# Mutating a minibinder against a Streptomyces GH12 glycosyl hydrolase

Target, a GH12 family glycosyl hydrolase domain-containing protein from Streptomyces: MKSYASSVLGWHWGWKADKAATGLPVRVGDRKTVKTTWDFSVGADPGTMNVAYDLWLHAKNNADWQDRPTDEIMVWLNRQGGAGPLGTKYGSVSLGGAMWDIYQGDIGWKVYSFVRRTNTTKATLDLDDFTQALVRRKLLSNDKYVSGIEAGTEVFKGTGRLDTKAYSVDIG

Starting binder, of 67 residues: KNVFLFTLESDYDVDVSIFLDGDKVTVRFEDDDEDVEFEVTIKLADGKFRVTQSDKGDVVTVYPEDD

This is the structural model for those sequences.
């Protein structure tokens, strides 16, 4: 069983994309900065959960709520209770001052998860670094568009709490 | 402007409670059969908000009211 509670910018499943003036979609190859700051706390004795960004990518710049993504990119800042990413480990990378293990899976679209080797409760990242890490590995085309960015908690089991103290996204 | 919509997407119909305290919103979701009880807090910009739930009950959205 899985739930995902998140703050959404841009495109999302089952909801009309691009309602707000968001700076999305952005083409991966245009190398716009996607600067994010996220400060949060996780409650004591959590169940099985993560705290992660979730990016939705499409082959076109005008996806609507019915358009299936081609790629999903997760950036895991925190994981609890044995939570693990979809797929198998593909490699490692240093980004944003931290080390990340990269996992690859496929559930009808490609899923790449960057899992931080140590938990944090605060991050300042340029998400362009993560898409470009996949481009350099020839796993993602520069012709794809980041349509939506979510930041939240994927809850697999049990009790828990996520308190977002500050969250921002600035697309350059 | 860091404008966003908050969503809760779930594989199952969940019981959702929403609490307001100033500019802070707490969304609690639970399902006894699925052994889940979780809370998320967020800061809303301003104004009123609206809660919607999908026909199947598996997506709950909290967003500012346009009016």
């Amino acid at each position: 069983m899985k739930s995902y509670a998140s703050s959404v910018l841009g495109w999302h499943w089952g909801w009309k994309a691009d309602k707000a003036a968001t700076g999305l979609p952005v083409r991966v190859g245009d190398r716009k900065t996607v600067k994010t700051t996220w400060d949060f706390s996780v409650g004591a004795d959590p169940g099985t959960m993560n705290v992660a960004y979730d990016l939705w990518l499409h082959a076109k710049n005008n996806a609507d709520w019915q358009d299936r993504p081609t790629d999903e990119i997760m950036v895991w800042l925190n994981r609890q209770g044995g939570a693990g990413p979809l797929g198998t480990k593909y490699g490692s990378v240093s980004l944003g001052g931290a080390m990340w293990d990269i996992y690859q899976g496929d559930i009808g679209w490609k899923v790449y998860s960057f899992v931080r080797r140590t938990n944090t409760t605060k991050a300042t990242l340029d998400l362009d670094d993560f898409t470009q890490a996949l481009v350099r590995r020839k796993l993602l085309s520069n012709d794809k568009y980041v349509s939506g960015i979510e930041a939240g908690t994927e809850v697999f089991k049990g009790t828990g709490r996520l308190d977002t103290k500050a969250y921002s996204v600035d697309i350059g | 402007k860091n404008v966003f919509l908050f969503t809760l997407e779930s594989d199952y119909d969940v019981d959702v409670s929403i609490f307001l305290d100033g500019d802070k919103v707490t969304v609690r979701f639970e399902d006894d059969d699925e052994d889940v009880e979780f809370e998320v807090t967020i800061k809303l910009a301003d104004g009123k908000f609206r809660v919607t739930q999908s026909d199947k009950g598996d997506v709950v959205t909290v967003y500012p009211e346009d009016d």

The site consisted mainly of two stretches of target β-strand. Binder strand 1 paired through backbone hydrogen bonds with the target's N-terminal stretch, Lys2 to Val8, while binder strand 4 paired with target Gly158 to Thr164. All structures and changes in binding described here came from computation, and none was measured.

## The ends of the paired strands

The first mutant combined Asn2Glu, Asp11Asn and Phe38Val, and their predicted effect was to weaken binding greatly. No reliable pose emerged. Binder Asn2 and Asp11 had hydrogen-bonded to the backbone of target Val169 and Lys2, respectively, while Phe38 had lain against target Met49, Val155, Thr159 and Gly160. Valine would cover less of that patch, although its share of the loss could not be separated.

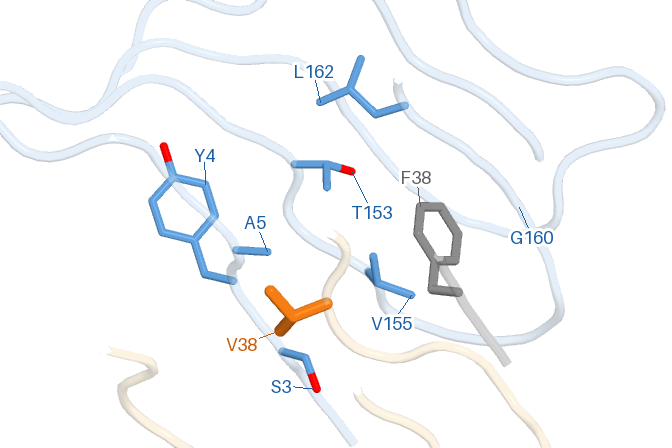
Phe38Val on the earlier pose, with the old side chain gray, the new one orange and target residues, including Val155 and Gly160, blue. Throughout, dashed lines are the polar contacts of just the one model drawn; the discussion ignores those that don't recur across predictions.

After Asn2Ser, Ser10His and Asp35Asn, predicted affinity was sharply reduced, and the binder could not be placed with confidence. Serine might not reach the target Val169 backbone as Asn2 had, and histidine might crowd target Ser3, the hydrogen-bond partner of binder Ser10. Binder Asp35 had bonded to target Gly158 through its backbone, which asparagine could in principle do too.

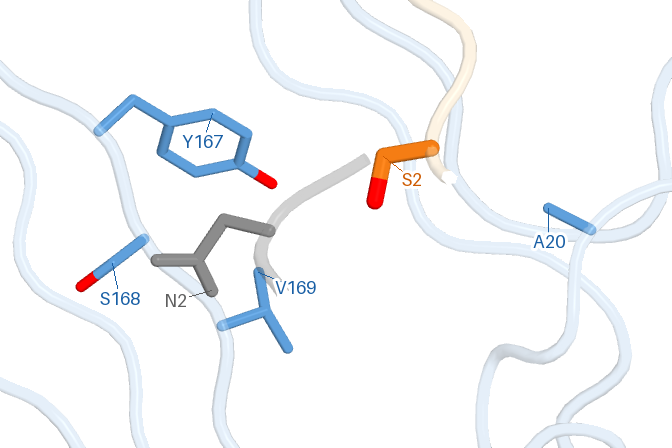
Asn2Ser on the earlier pose, near target Tyr167, Ser168 and Val169.

When Phe29Val, Asp35Tyr and Lys43Glu were compared with the best design so far, the prediction strongly favored the existing design. The mutant's position was uncertain. Shrinking binder Phe29 plausibly removed hydrophobic cover from target Ala5 and Val155. The other mutations put a bulky ring by target Gly158 and reversed a charge that had only grazed target Lys165.

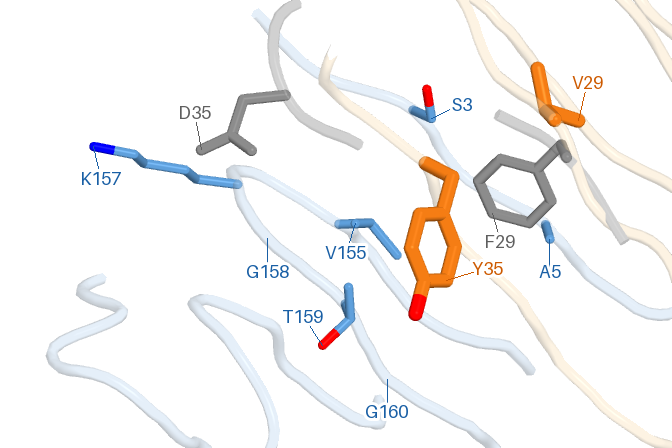
Asp35Tyr and Phe29Val on the earlier pose, with target Ala5, Val155 and Gly158.

Given Glu37Gln and Ile42Tyr, the mutant was expected to fall short of the best design so far. Binder Glu37 had made backbone hydrogen bonds to target Gly158 and Gly160, whereas the glutamine merely brushed target Thr159. Binder position 42 stayed marginal to target Ser7, and binder Ser10 lost its bond to target Ser3. Looser strand pairing may have been the cost, though why these side chains would cause it was unclear.

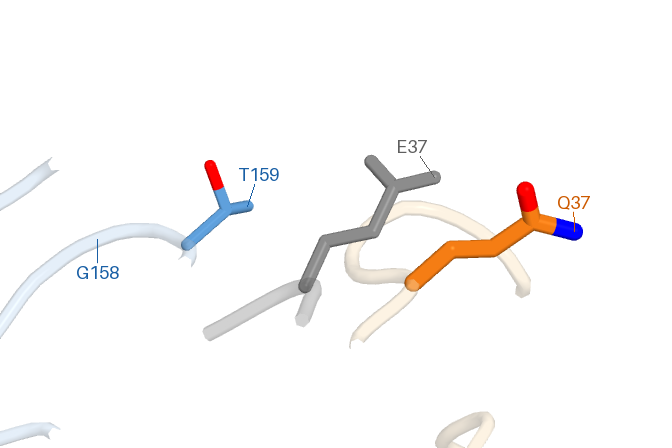
Glu37Gln beside target Gly158 and Thr159.

## Strand 1 and the loops near the target's N-terminus

What Leu5Ala and Ser10Gly did to modelled binding was weaken it severely, leaving no dependable pose. Alanine would offer target Trp15 much less surface than binder Leu5 had. Glycine removed the Ser10 side chain from beside target Ser3 and probably made the strand more flexible.

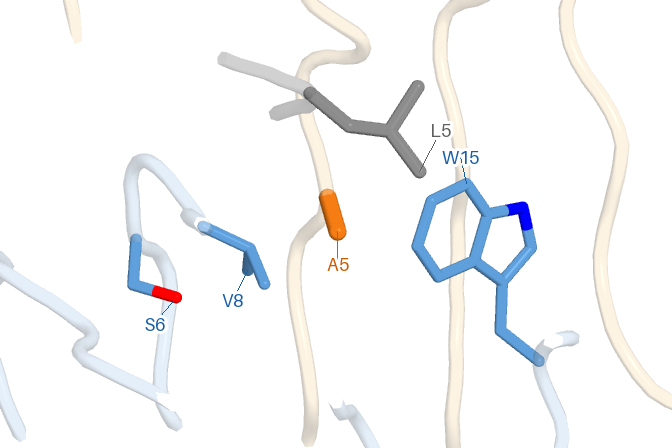
Leu5Ala on the earlier pose, near target Ser6, Val8 and Trp15.

With Glu34Met and Thr61Val, predicted affinity improved. Binder residue 34 rested on target Met1 before and after, and a nonpolar methionine may suit that neighbor better than a carboxylate. Binder residue 61 had no stable target contact in either form, though valine generally favors strands. Elsewhere, binder Asn2 gained packing on target Leu9 and binder Phe4 on target Val169, while binder Glu9 came near the like-charged target Glu150. Neither mutation was isolated, and both were carried forward.

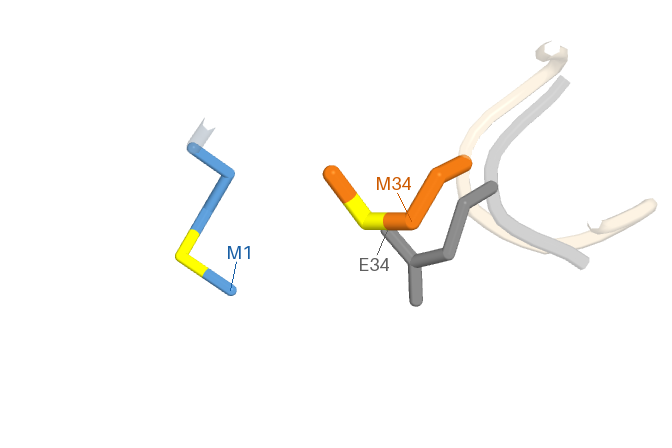
Glu34Met beside target Met1.

Ser10Gly, Asp11Pro and Val36Ile, set against this new best design, were at a large predicted disadvantage. No pose could be trusted. Proline lacks an amide hydrogen and restricts the backbone, so it could have disrupted the pairing of binder residue 11 with target Lys2. The mutant also lacked the Ser10 side chain and enlarged binder Val36, which had packed against target Val155.

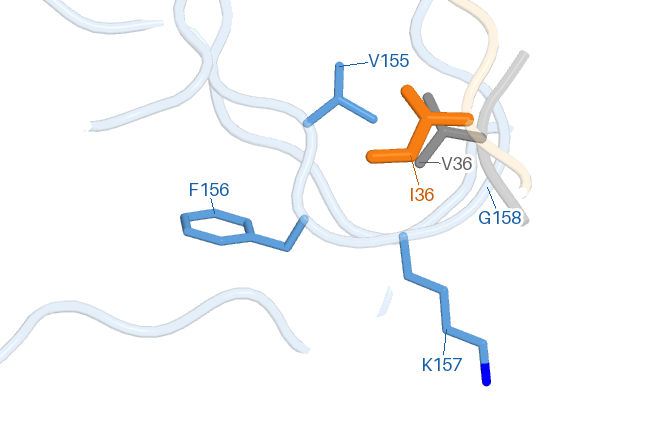
Val36Ile near target Val155 to Gly158.

A mutant carrying Thr7Val, Met34Glu and Lys56Arg was expected to bind far less well than the best design so far. Binder Thr7 had hydrogen-bonded to target Ser6, including backbone to backbone, and packed on target Val8 and His12. Valine, similar in shape but without a hydroxyl, only skimmed target Tyr4, Ala5 and His12. The restored Glu34 did not hold target Met1, and binder residue 56 had no lasting contact either way. Lost pairing along strand 1 was a plausible cause.

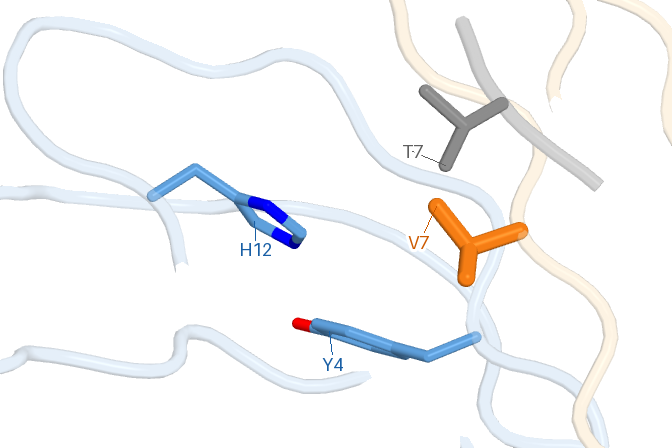
Thr7Val near target Tyr4 and His12, with the old binder laid onto the new pose.

The computed effect of Leu5Phe, Lys24Gln and Glu37Pro was a large loss of binding. The binder adopted a different pose, with residue 5 paired to target Ser6 instead of Val8, though still against target Trp15. Binder Gln24 replaced a like-charge approach to target Arg161 with a hydrogen bond, but Pro37 lacked the backbone bonds to target Gly158 and Gly160. One favorable polar contact apparently could not offset the disturbed strands.

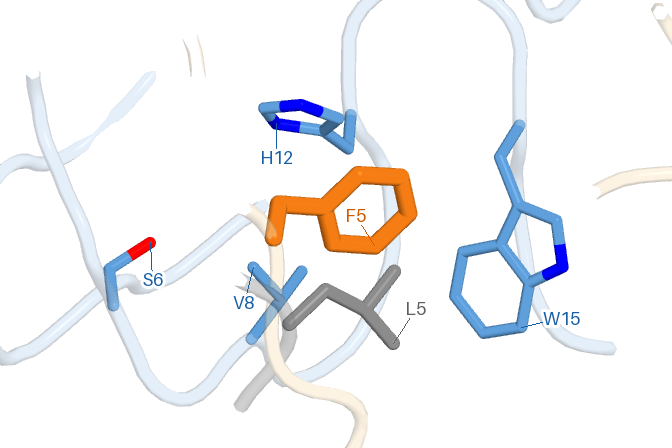
Leu5Phe with target Ser6, Val8, His12 and Trp15, the old binder laid onto the new pose.

## The aromatic side chains and their neighbors

Predicted affinity after Val3Met, Phe6His and Phe29Leu was much lower, and no convincing complex was found. Binder Val3 had been peripheral, near target Ala20 and Ala21, but Phe6 and Phe29 had both covered target Ala5. So small a residue leaves room for large hydrophobic partners, and polar histidine and smaller leucine may have filled it poorly.

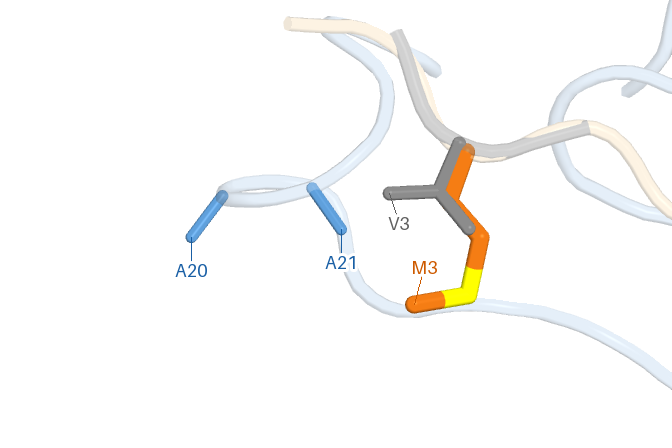
Val3Met near target Ala20 and Ala21.

For Phe4Lys, Leu8Gly and Phe38Trp against the best design so far, the computed advantage lay firmly with the latter. The mutant had no well-defined pose. Lysine brought a charge to where binder Phe4 had met target Leu9, Tyr167 and Val169, and glycine removed the side chain that had touched target Ala5. Tryptophan kept binder position 38 aromatic but may have been too large.

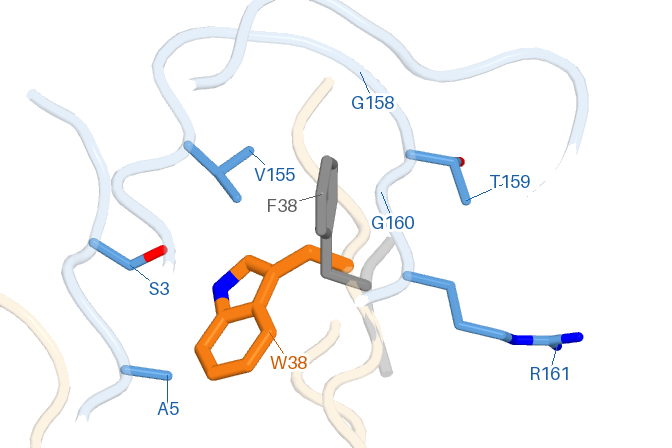
Phe38Trp among target Ala5, Val155 and Gly158 to Arg161.

Given Asp11Val, Phe38Asn and Thr41Tyr, binding was expected to fall far below that of the best design so far. Placement was again unreliable. Asparagine was a poor chemical match for target Met49 and Val155. The other mutations threatened the hydrogen bonds from binder Asp11 to target Lys2 and from binder Thr41 to target Asp163.

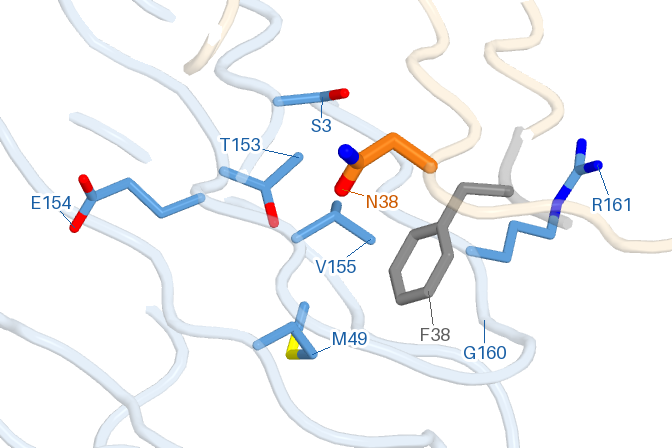
Phe38Asn on the earlier pose, with target Met49, Val155 and Gly160.

Leu5Ala and Asp11Pro together were predicted to weaken binding greatly, and yielded no credible pose. Each had appeared earlier beside Ser10Gly, so that glycine was not required for a large loss. Reduced packing on target Trp15, broken pairing with target Lys2, or both could have been responsible.

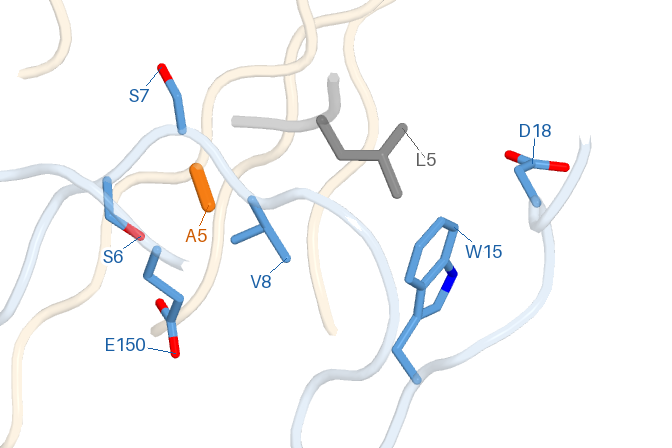
Leu5Ala on the earlier pose, with target Ser6 to Val8 and Trp15.

After Phe4Leu, Glu9Ile and Tyr12Asn, modelled affinity dropped steeply and the pose was unresolved. The binder lost one ring from target Leu9, Tyr167 and Val169, and another, Tyr12, that had lain on target Met1 and Lys2 and hydrogen-bonded to target Ser3. Removing the binder's negative charge near target Glu150 did not compensate.

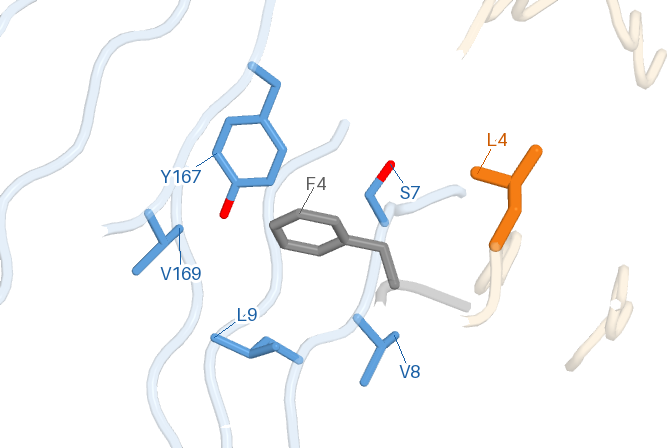
Phe4Leu on the earlier pose, near target Leu9, Tyr167 and Val169.

Comparing Phe4Met, Val36Gln and Phe38His with the best design so far gave the mutant a heavy predicted deficit, with no secure placement. Binder Val36 and Phe38 had both contacted target Val155, and making both polar probably left it without a suitable partner. Flexible methionine may also have been a poor substitute for the flat ring of binder Phe4.

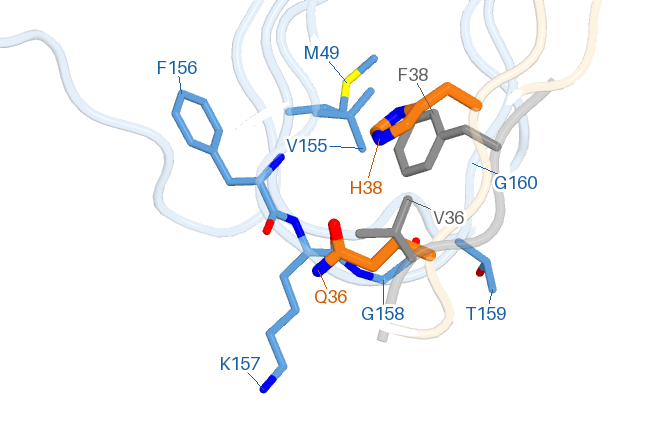
Phe38His and Val36Gln on the earlier pose, with target Met49 and Val155 to Gly160.

## Strand 4 and the surface facing target Trp15

With Glu9Lys, Val40Ala and Val60Leu, the mutant was expected to trail the best design so far by a wide margin. Its pose remained in doubt. Binder residue 9 had paired with target Tyr4, and lysine might have been expected to suit nearby target Glu150. Binder Val40 had only lightly touched the target, and Val60 had rested on target Trp15. Resizing these valines may have disturbed packing, but the contacts did not settle the cause.

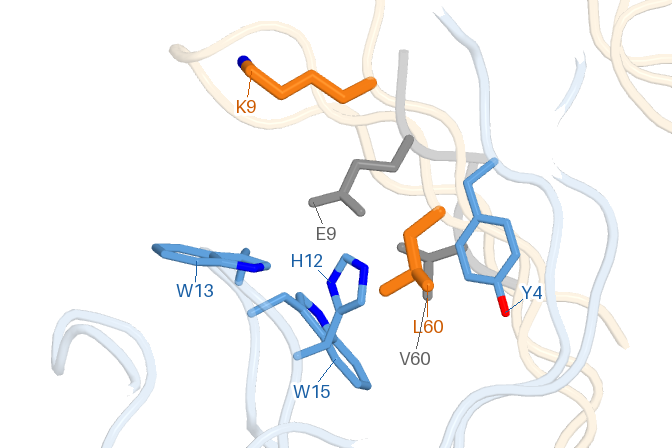
Glu9Lys and Val60Leu on the earlier pose, near target Tyr4, His12 and Trp15.

What Asn2Gln and Phe38Met did to predicted binding was reduce it greatly. The pose shifted. Binder Gln2 bonded to target Ser7 rather than Val169, and Met38 kept target Val155 but exchanged its other partners for target Ser3, Tyr4 and Ala5. Binder Val3 now paired with target Val8 and binder Leu5 with target Ser6, while Phe4 lost its hydrophobic patch. Even these conservative mutations seemed enough to make strand 1 slip out of register.

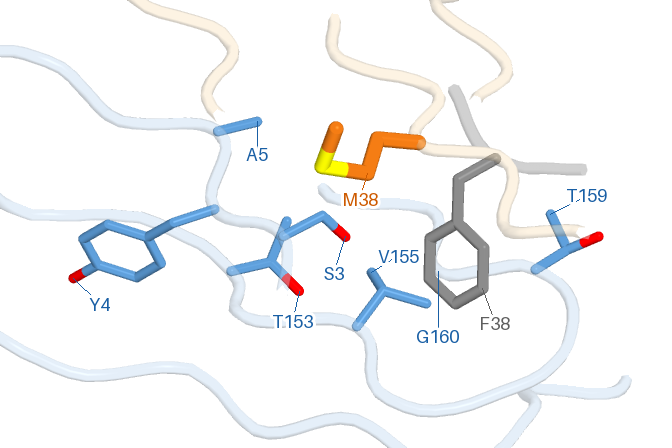
Phe38Met with target Ser3 to Ala5 and Val155.

Predicted affinity after Glu37Asn, Lys56Arg and Val59Leu was greatly improved. Binder Asn37 kept the backbone bonds to target Gly158 and Gly160 that the glutamine and proline mutants had lacked. Binder Arg56 packed on target Gly14, although the same arginine had found no partner in the Thr7Val mutant. Binder residue 59 still made no persistent contact. Binder Thr7 traded packing on target Val8 for Trp15, binder Phe6 gained target Ser7, and binder Glu9 was no longer close to target Glu150. A better fit around target Gly14 and Trp15 may have contributed, but no single mutation could be credited. All three were kept.

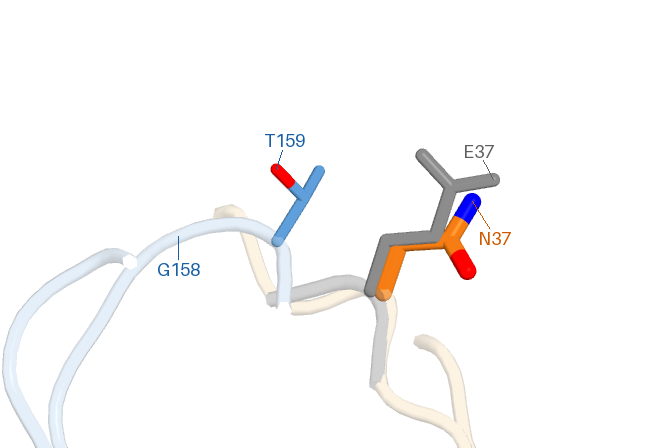
Glu37Asn beside target Gly158 and Thr159.

## The interface as a whole

This last mutant was the best overall and differed from the start by Glu34Met, Glu37Asn, Lys56Arg, Val59Leu and Thr61Val. It had a confidently modelled interface and was predicted to bind far better than the starting design.

Final binder: KNVFLFTLESDYDVDVSIFLDGDKVTVRFEDDDMDVNFEVTIKLADGKFRVTQSDRGDLVVVYPEDD

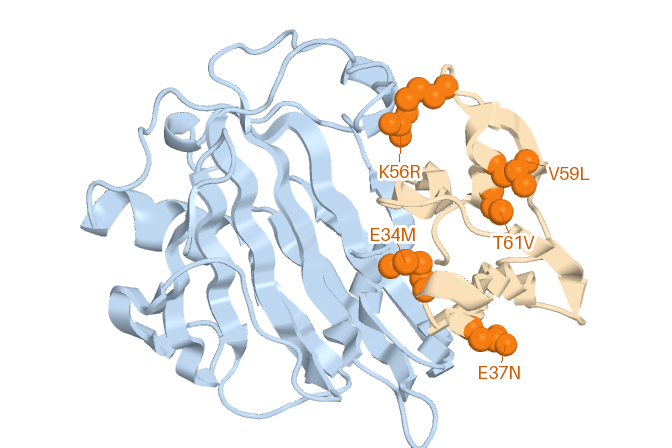
The final complex, with the target pale blue, the binder pale orange and the side chains that differ from the start as orange spheres.

Because mutations always came in groups, the preferences at individual positions remained inferences. Above all, the predictions favored two strands held in register: binder residues 5, 7, 9 and 11 paired with target Val8, Ser6, Tyr4 and Lys2, and binder residues 35, 37, 39 and 41 with target Gly158 to Thr164.

They also favored hydrophobic cover, with binder Phe4 on target Leu9, Tyr167 and Val169, binder Phe6 and Phe29 over target Ala5, binder Val36 and Phe38 on target Val155, and binder Leu5 on target Trp15. Short polar side chains suited binder positions 2, 7, 10, 11, 37 and 41, and binder Glu39 retained its salt bridge to target Arg161. At the margins, the favored design placed Tyr12 and Met34 against target Met1 and Arg56 against target Gly14.

The predictions argued against proline or glycine in the pairing segments, against shrinking the hydrophobic contacts or making them polar, and against replacing binder Phe4, Phe29 or Phe38, even with another nonpolar residue.